Mutating a minibinder against a mycobacterial aryl carrier protein

The target is an aryl carrier domain-containing protein from Mycobacteriales.

Target sequence: MTASQPDSLTVERIRADIAAALDCSVGDLTRQVVLLDCGLDSMRLVMLVEDWRAAGFDVDFFRLSELSTLGEWEDELASLQG

Starting binder: SRPSLPLGGKILFYEDEAEARRIVRENKKVPFLVILPLSDFESLSEERQERILRNVAEQMIERAARQ

The predicted pose of the binder on its target:
């Protein structure tokens, strides 16, 4: 196990970042959650995208805004990694 | 001051839902419209505010270039 390479955007990281942005528990997040219903407004979305782009992921605000559920986000973000 | 926006894009701010709806209605022809809650945005540091505006503008450019 090589824990010194944290350059992937894992489901665990995605959910941790979203929970922090929404000020909610990670345990509240599942693939079927509709993020808008949990308070993900435009401000929180642009800040999440900014952080993920700064980490090197080619995330697009306009693309994510077309999606609805956490599962859709996780699948989209996974496709950017390979 | 705010950075220039590509292709007539706009980043606009609202204080309540009625204003947000009015802005969207009045800007239907804007190809890249982003609206942000003013009080939340103003609570951020100046550095963070500038980064948000720059990142949104960059994404408008990238999205337009893909078309």
């Amino acid at each position: 196990m090589t824990a010194s390479q944290p350059d992937s955007l894992t489901v665990e990281r995605i959910r941790a970042d979203i929970a922090a942005a929404l000020d909610c528990s990670v345990g509240d997040l599942t693939r079927q959650v509709v993020l808008l219903d949990c308070g993900l407004d435009s401000m929180r979305l642009v800040m999440l995208v900014e952080d993920w782009r700064a980490a090197g992921f080619d995330v697009d605000f306009f693309r994510l805004s077309e999606l609805s559920t956490l599962g859709e986000w996780e699948d989209e973000l996974a496709s950017l990694q390979g | 001051s705010r950075p220039s926006l590509p292709l007539g894009g706009k980043i606009l701010f609202y204080e309540d839902e009625a204003e947000a709806r009015r802005i969207v209605r009045e800007n239907k022809k804007v190809p890249f419209l982003v609206i942000l809650p003013l009080s939340d945005f103003e609570s951020l540091s100046e550095e963070r505010q500038e980064r948000i505006l720059r990142n949104v503008a960059e994404q408008m450019i990238e999205r337009a270039a893909r078309q």

All structures and effects on binding described here are computed, not measured.

Binder I35 hydrogen-bonds through its backbone to target S42, while binder R63 pairs with target D60 and E66 and touches F62. Do I35F and R63Q make the association less stable? Yes, it is predicted to be far less stable, so the starting design remains the baseline. No reliable binding arrangement emerges, and neither mutation can be singled out.

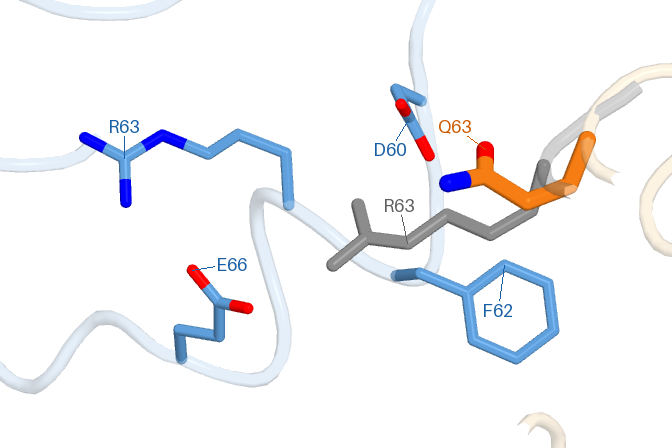
R63Q near target D60, F62, R63 and E66, with the old side chain gray, the new one orange and target residues blue. Each close-up shows one of several predicted models, with close polar atoms joined by dashes; some don't hold up in repeat predictions, and the text doesn't count them.

Binder D40 touches target M43 near the like-charged D41, and binder N55 grazes target E50 and R53. Does the D40E, N55S variant outperform the baseline? It does in the prediction, and becomes the new baseline. E40 keeps M43 and forms a salt bridge with target R44, while binder S55 and L44 settle against target E50 and M43, respectively. The longer acid may trade repulsion for attraction, though S55 could also contribute.

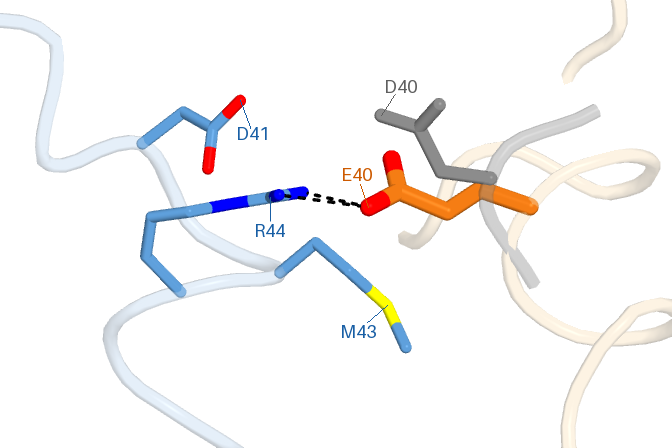
D40E beside target D41, M43 and R44.

Binder R21 has no steady target contact, E40 meets target M43 and R44, and R63 meets target D60, F62 and E66. Do R21E, E40A and R63K weaken or strengthen the grip? They weaken the modelled grip and are dropped. A40 and K63 still touch M43 and F62, but both positions lose their salt bridges, a likely cause.

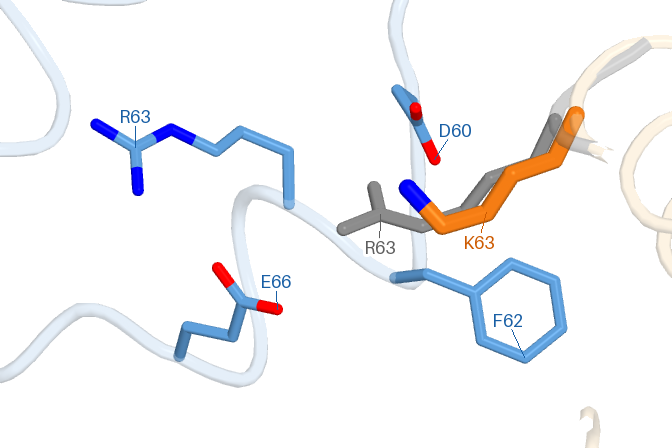
R63K beside target D60, F62, R63 and E66.

Binder R48 pairs with target E50 and D51 and hydrogen-bonds to the M47 backbone. Binder Q59 lies against target R53, F61 and F62, bonding to the F61 backbone. What do R48K and Q59D do to affinity? They reduce predicted affinity, and the baseline stands. K48 keeps a salt bridge only with D51 and loses the backbone bond. Binder D59 pairs with R53 in place of binder E62, but sits near the negative target D60. Either that repulsion or lysine's more limited hydrogen bonding could be responsible.

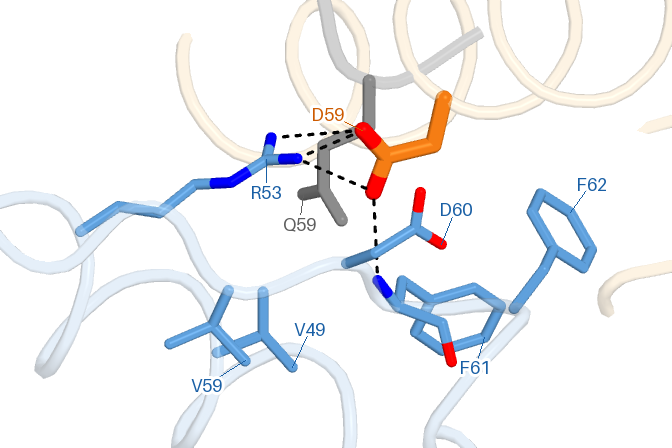
Q59D among target V49, R53, V59, D60, F61 and F62.

Binder I35 makes a backbone bond to target S42, and binder M60 rests on target F62. With I35V and M60Y as the only differences, would binding remain the same? No, it is expected to decrease, so neither is kept. V35 only brushes S42, Y60 stays on F62, and binder R66 loses its salt bridge to target D60. The lost polar contacts may reflect a shifted fit.

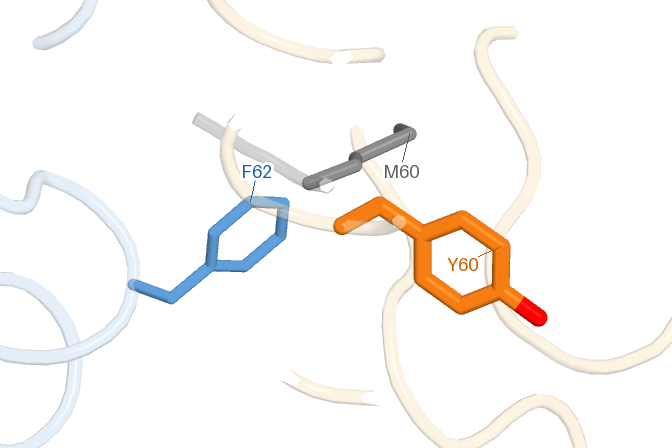
M60Y beside target F62.

Binder F41 packs against target M43, while R48 holds target M47, E50 and D51. Do F41Y and R48E destabilize the association? Yes, computed stability falls sharply, and the baseline is unchanged. Y41 scarcely reaches M43, and E48 retains only a faint contact with M47. An acid cannot pair with the target's acids, which probably matters, although the tyrosine's added hydroxyl may also disturb packing.

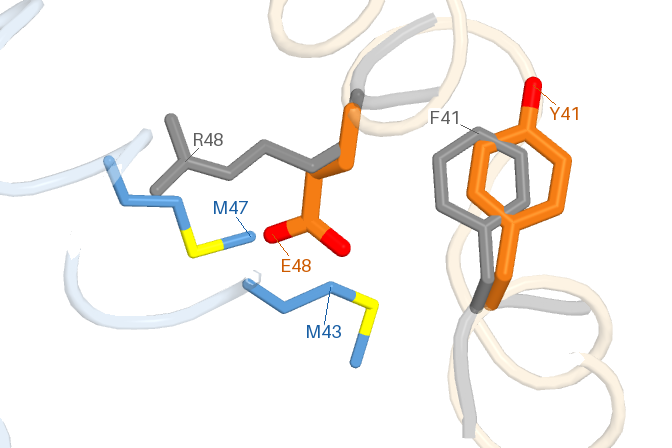
R48E and F41Y near target M43 and M47, with the old binder laid onto the new pose.

Binder L44 touches target M43, S55 touches target E50, and R63 engages target D60, F62 and E66. Is the L44A, S55T, R63M variant a better binder than the baseline? No, it is predicted to be far worse and is set aside. Its placement is uncertain, but alanine offers less hydrophobic surface and methionine cannot form salt bridges, both plausible costs.

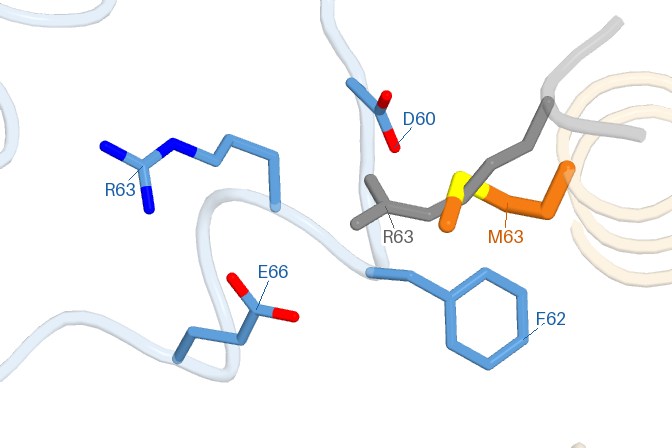
R63M beside target D60, F62, R63 and E66.

On the binder's second strand, V34 touches target F61 and F62, and on its third helix, M60 touches the same F62. Do V34I and M60F loosen or tighten the grip? They tighten the predicted grip, and both join the baseline. The new side chains keep the same partners, while binder E58 gains a salt bridge to target R53 and binder Q59 leaves F62. Bulkier nonpolar groups may fit the target's aromatic pair more snugly, though their separate effects are unknown.

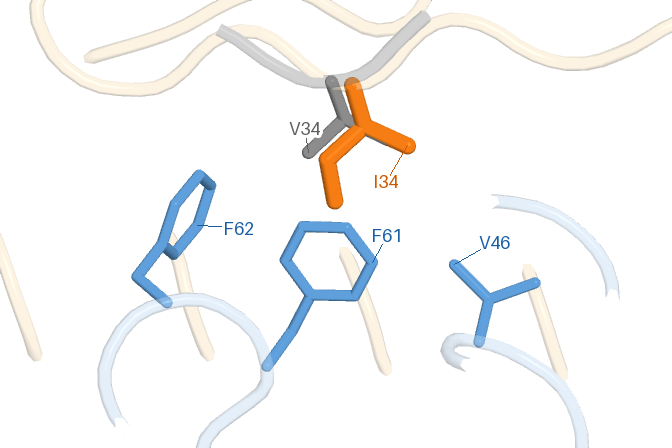
V34I beside target V46, F61 and F62.

Binder L36 lies against target S42, M43 and V46, E40 meets target M43 and R44, and E58 pairs with target R53. How do L36F, E40L and E58F affect affinity? They greatly reduce computed affinity and are discarded. F36 and L40 keep their packing partners, but both glutamates' salt bridges vanish, and binder I34 and R48 lose contacts. New packing by binder I52 and V56 apparently cannot compensate.

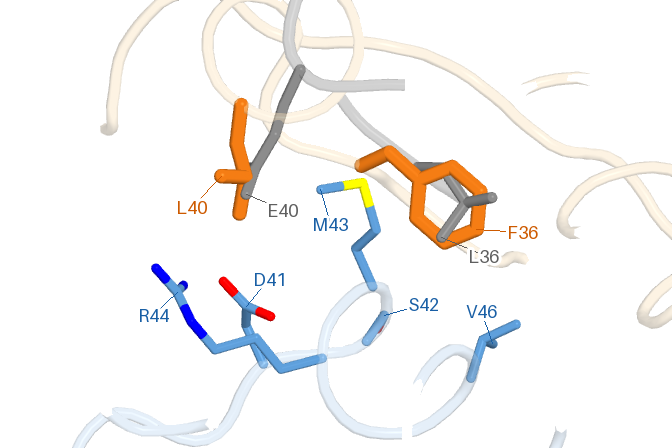
L36F and E40L near target D41, S42, M43, R44 and V46.

Binder L7 and E42 have no steady target contacts, while R63 now pairs with target D60 and touches F62. Are L7D, E42L and R63K together favorable or unfavorable for binding? The prediction is favorable, and this variant becomes the baseline. K63 keeps the D60 salt bridge but leaves F62, and D7 and L42 gain no partners. The contacts do not explain the gain, but lysine can evidently serve here, despite its presence in an earlier losing variant.

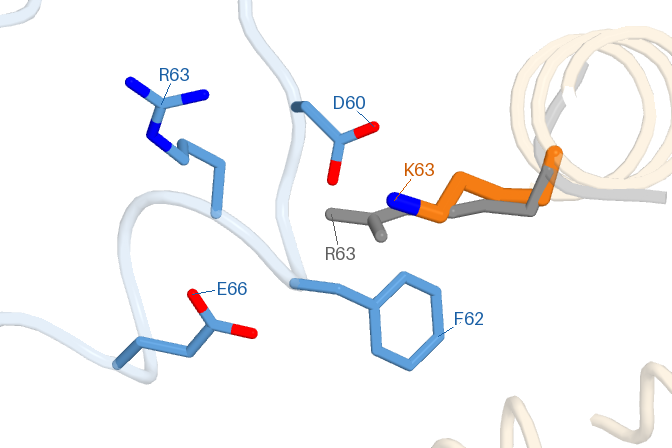
R63K with target D60, F62, R63 and E66.

The binder's loop residues P3 and P31 make no lasting contact with the target. Would binding stay the same with just P3K and P31E? No, predicted binding drops steeply, so the prolines stay. Neither replacement engages the target, leaving the loss unexplained by contacts. Proline restricts the backbone, so a loop may have lost useful stiffness.

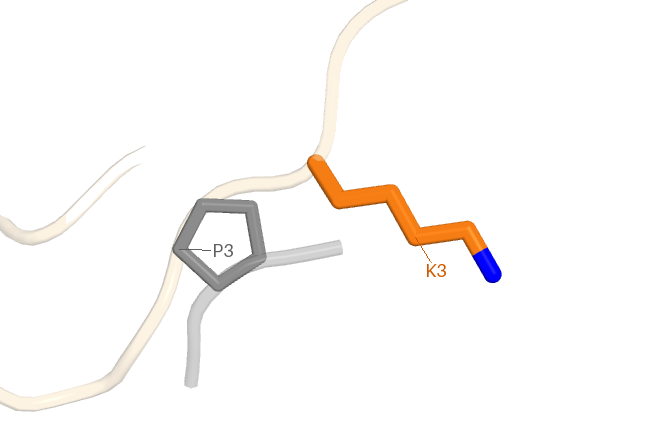
P3K, with the old binder laid onto the new pose and no target residue close enough to draw.

Binder F32 rests on target F62, whereas binder R21 and V30 lack steady target partners. Do R21L, V30A and F32V make the complex less stable? Yes, the modelled complex is much less stable, and none is retained. V32 still touches F62, but binder I34 no longer does, and binder R48 and K63 lose their bonds to target M47 and D60, respectively. Removing the large ring may unsettle the surrounding interface.

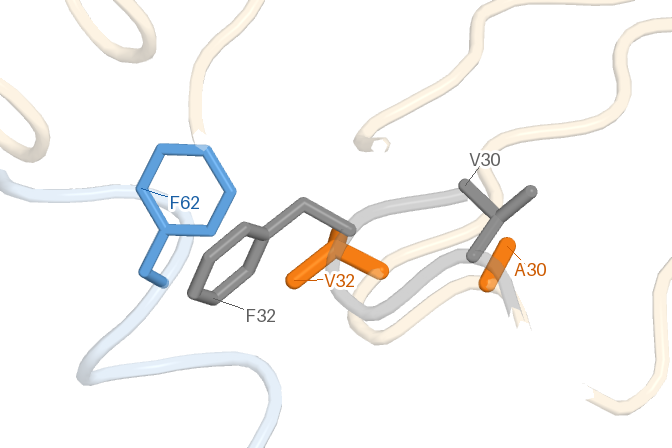
F32V and V30A near target F62, with the old binder laid onto the new pose.

Binder E17, in the first helix, has no regular target contact, while F32 adjoins target F62. Does combining E17V with F32V beat the baseline? No, it falls far short in predicted binding, and the baseline holds. V32 keeps F62, but I34 again loses it and R48 again loses its backbone bond, although binder V56 and Q59 gain contact with target F61. The repetition casts suspicion on F32V, though neither variant tests it alone.

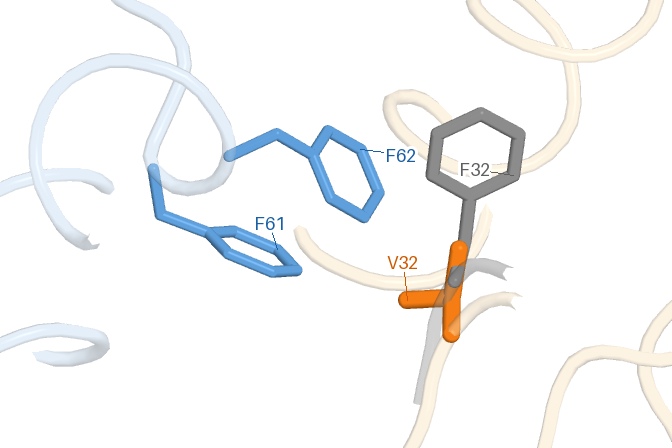
F32V beside target F61 and F62.

Neither K10, on the binder's first strand, nor D16, in a binder loop, consistently touches the target. Do K10N and D16E weaken or strengthen the hold? They greatly weaken the computed hold and are not kept. Neither gains a contact, while binder L36, I52 and E58 lose theirs with target V46, E50 and R53, respectively. The effect seems indirect, perhaps passing through the binder's fold.

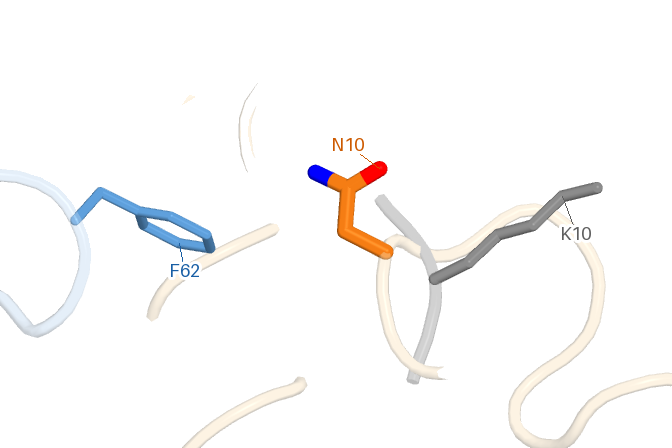
K10N shown with target F62.

Binder L33 grazes target F62, and R48 engages target M47, E50 and D51. What happens to affinity with L33V and R48Q? Predicted affinity falls a long way, leaving the baseline in place. There is no dependable structure from which to read contacts. Neutral glutamine cannot replace arginine's salt bridges, a plausible cause, but L33V may share the responsibility.

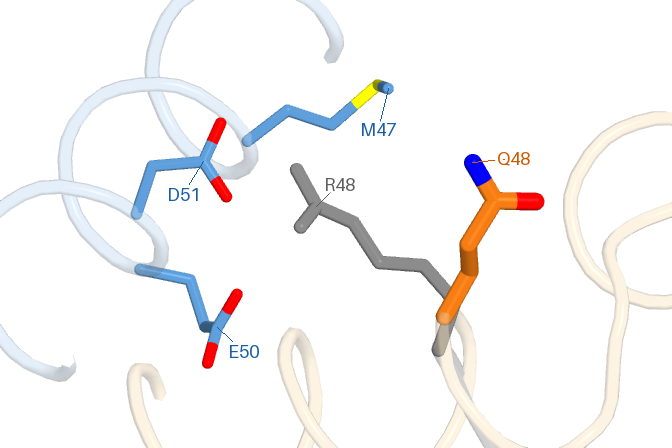
R48Q near target M47, E50 and D51, with the variant laid onto the earlier design's pose.

Binder L36 covers target S42, M43 and V46, E40 meets target M43 and R44, and S55 touches target E50. Do L36A, E40P and S55D help or hinder binding? They are predicted to hinder it severely and are rejected. The binder finds no convincing position. Alanine may leave a gap, proline removes a charge and may distort the second helix, and aspartate could repel E50.

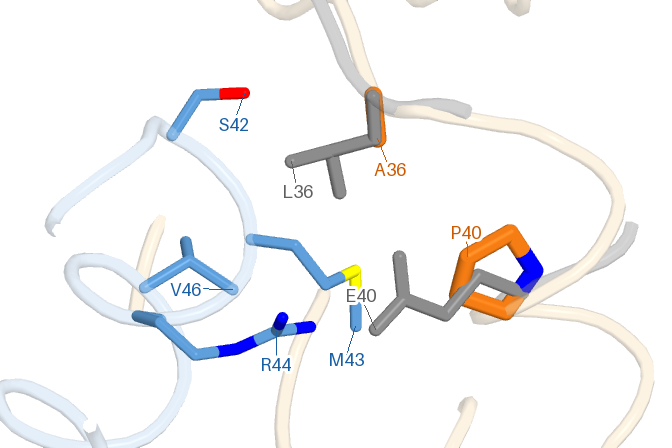
L36A and E40P near target S42, M43, R44 and V46, with the variant laid onto the earlier design's pose.

Binder P37 sits against target M43, and binder V56 has no steady target contact in this baseline. Would P37L and V56Y leave binding unchanged? No, modelled binding decreases greatly, and neither is adopted. Y56 reaches target F62, but L37 hardly meets M43, and binder E58 loses its salt bridge to target R53. The new aromatic contact may come at the expense of the fit elsewhere.

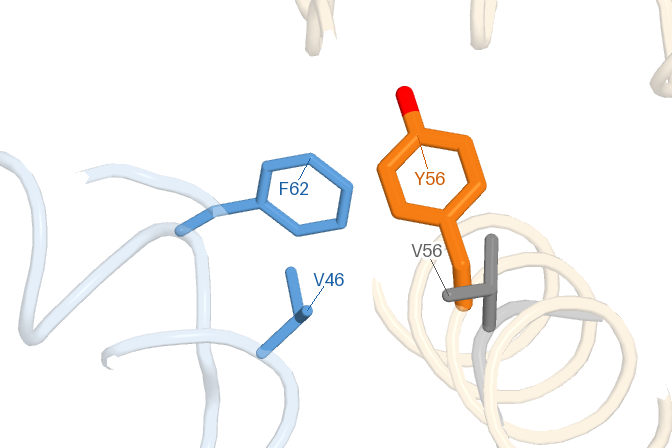
V56Y beside target V46 and F62.

Binder E40 touches target M43 and pairs with R44, while binder R48 bonds to target M47, E50 and D51. Do E40A and R48Q make the association less stable? Yes, it is expected to be far less stable, so the baseline remains. No trustworthy arrangement is found. Both mutations remove a charge that complements the target, which probably accounts for the loss, though their shares cannot be separated.

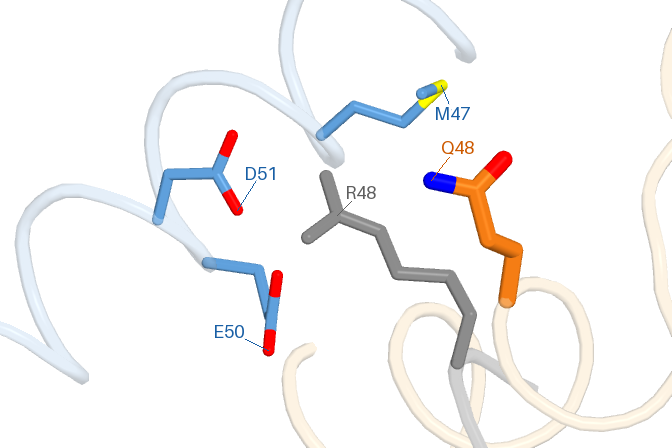
R48Q beside target M47, E50 and D51.

The best design overall carries L7D, V34I, D40E, E42L, N55S, M60F and R63K. Its interface is modelled with confidence, and it is predicted to bind far better than the start.

Final binder: SRPSLPDGGKILFYEDEAEARRIVRENKKVPFLIILPLSEFLSLSEERQERILRSVAEQFIEKAARQ

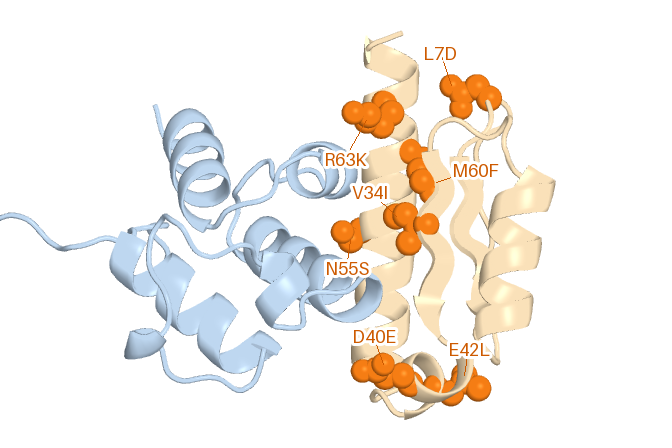
The whole final complex, with the target pale blue, the binder pale orange and side chains that differ from the start as orange spheres.

The predictions favor a binder that covers two hydrophobic patches. Binder F32, I34 and F60 supply large nonpolar side chains for the target's F61–F62 patch, with binder Q59 bonding to the F61 backbone. Binder L36, P37, L44 and I52 cover the patch around target M43 and V46.

Around these patches, the predictions favor complementary charges: glutamate at binder position 40 for target R44, arginines at 48 and 51 for the target's E50–D51 pair, glutamates at 58 and 62 for target R53, and lysine or arginine at 63 for target D60. They disfavor variants that replace binder R48, shrink F32 or L36, trade salt bridges for hydrophobic bulk, or put new acids beside the target's acids. Even binder positions without target contacts, including loop prolines, call for care. Because every variant combines mutations, these preferences for individual positions remain inferences.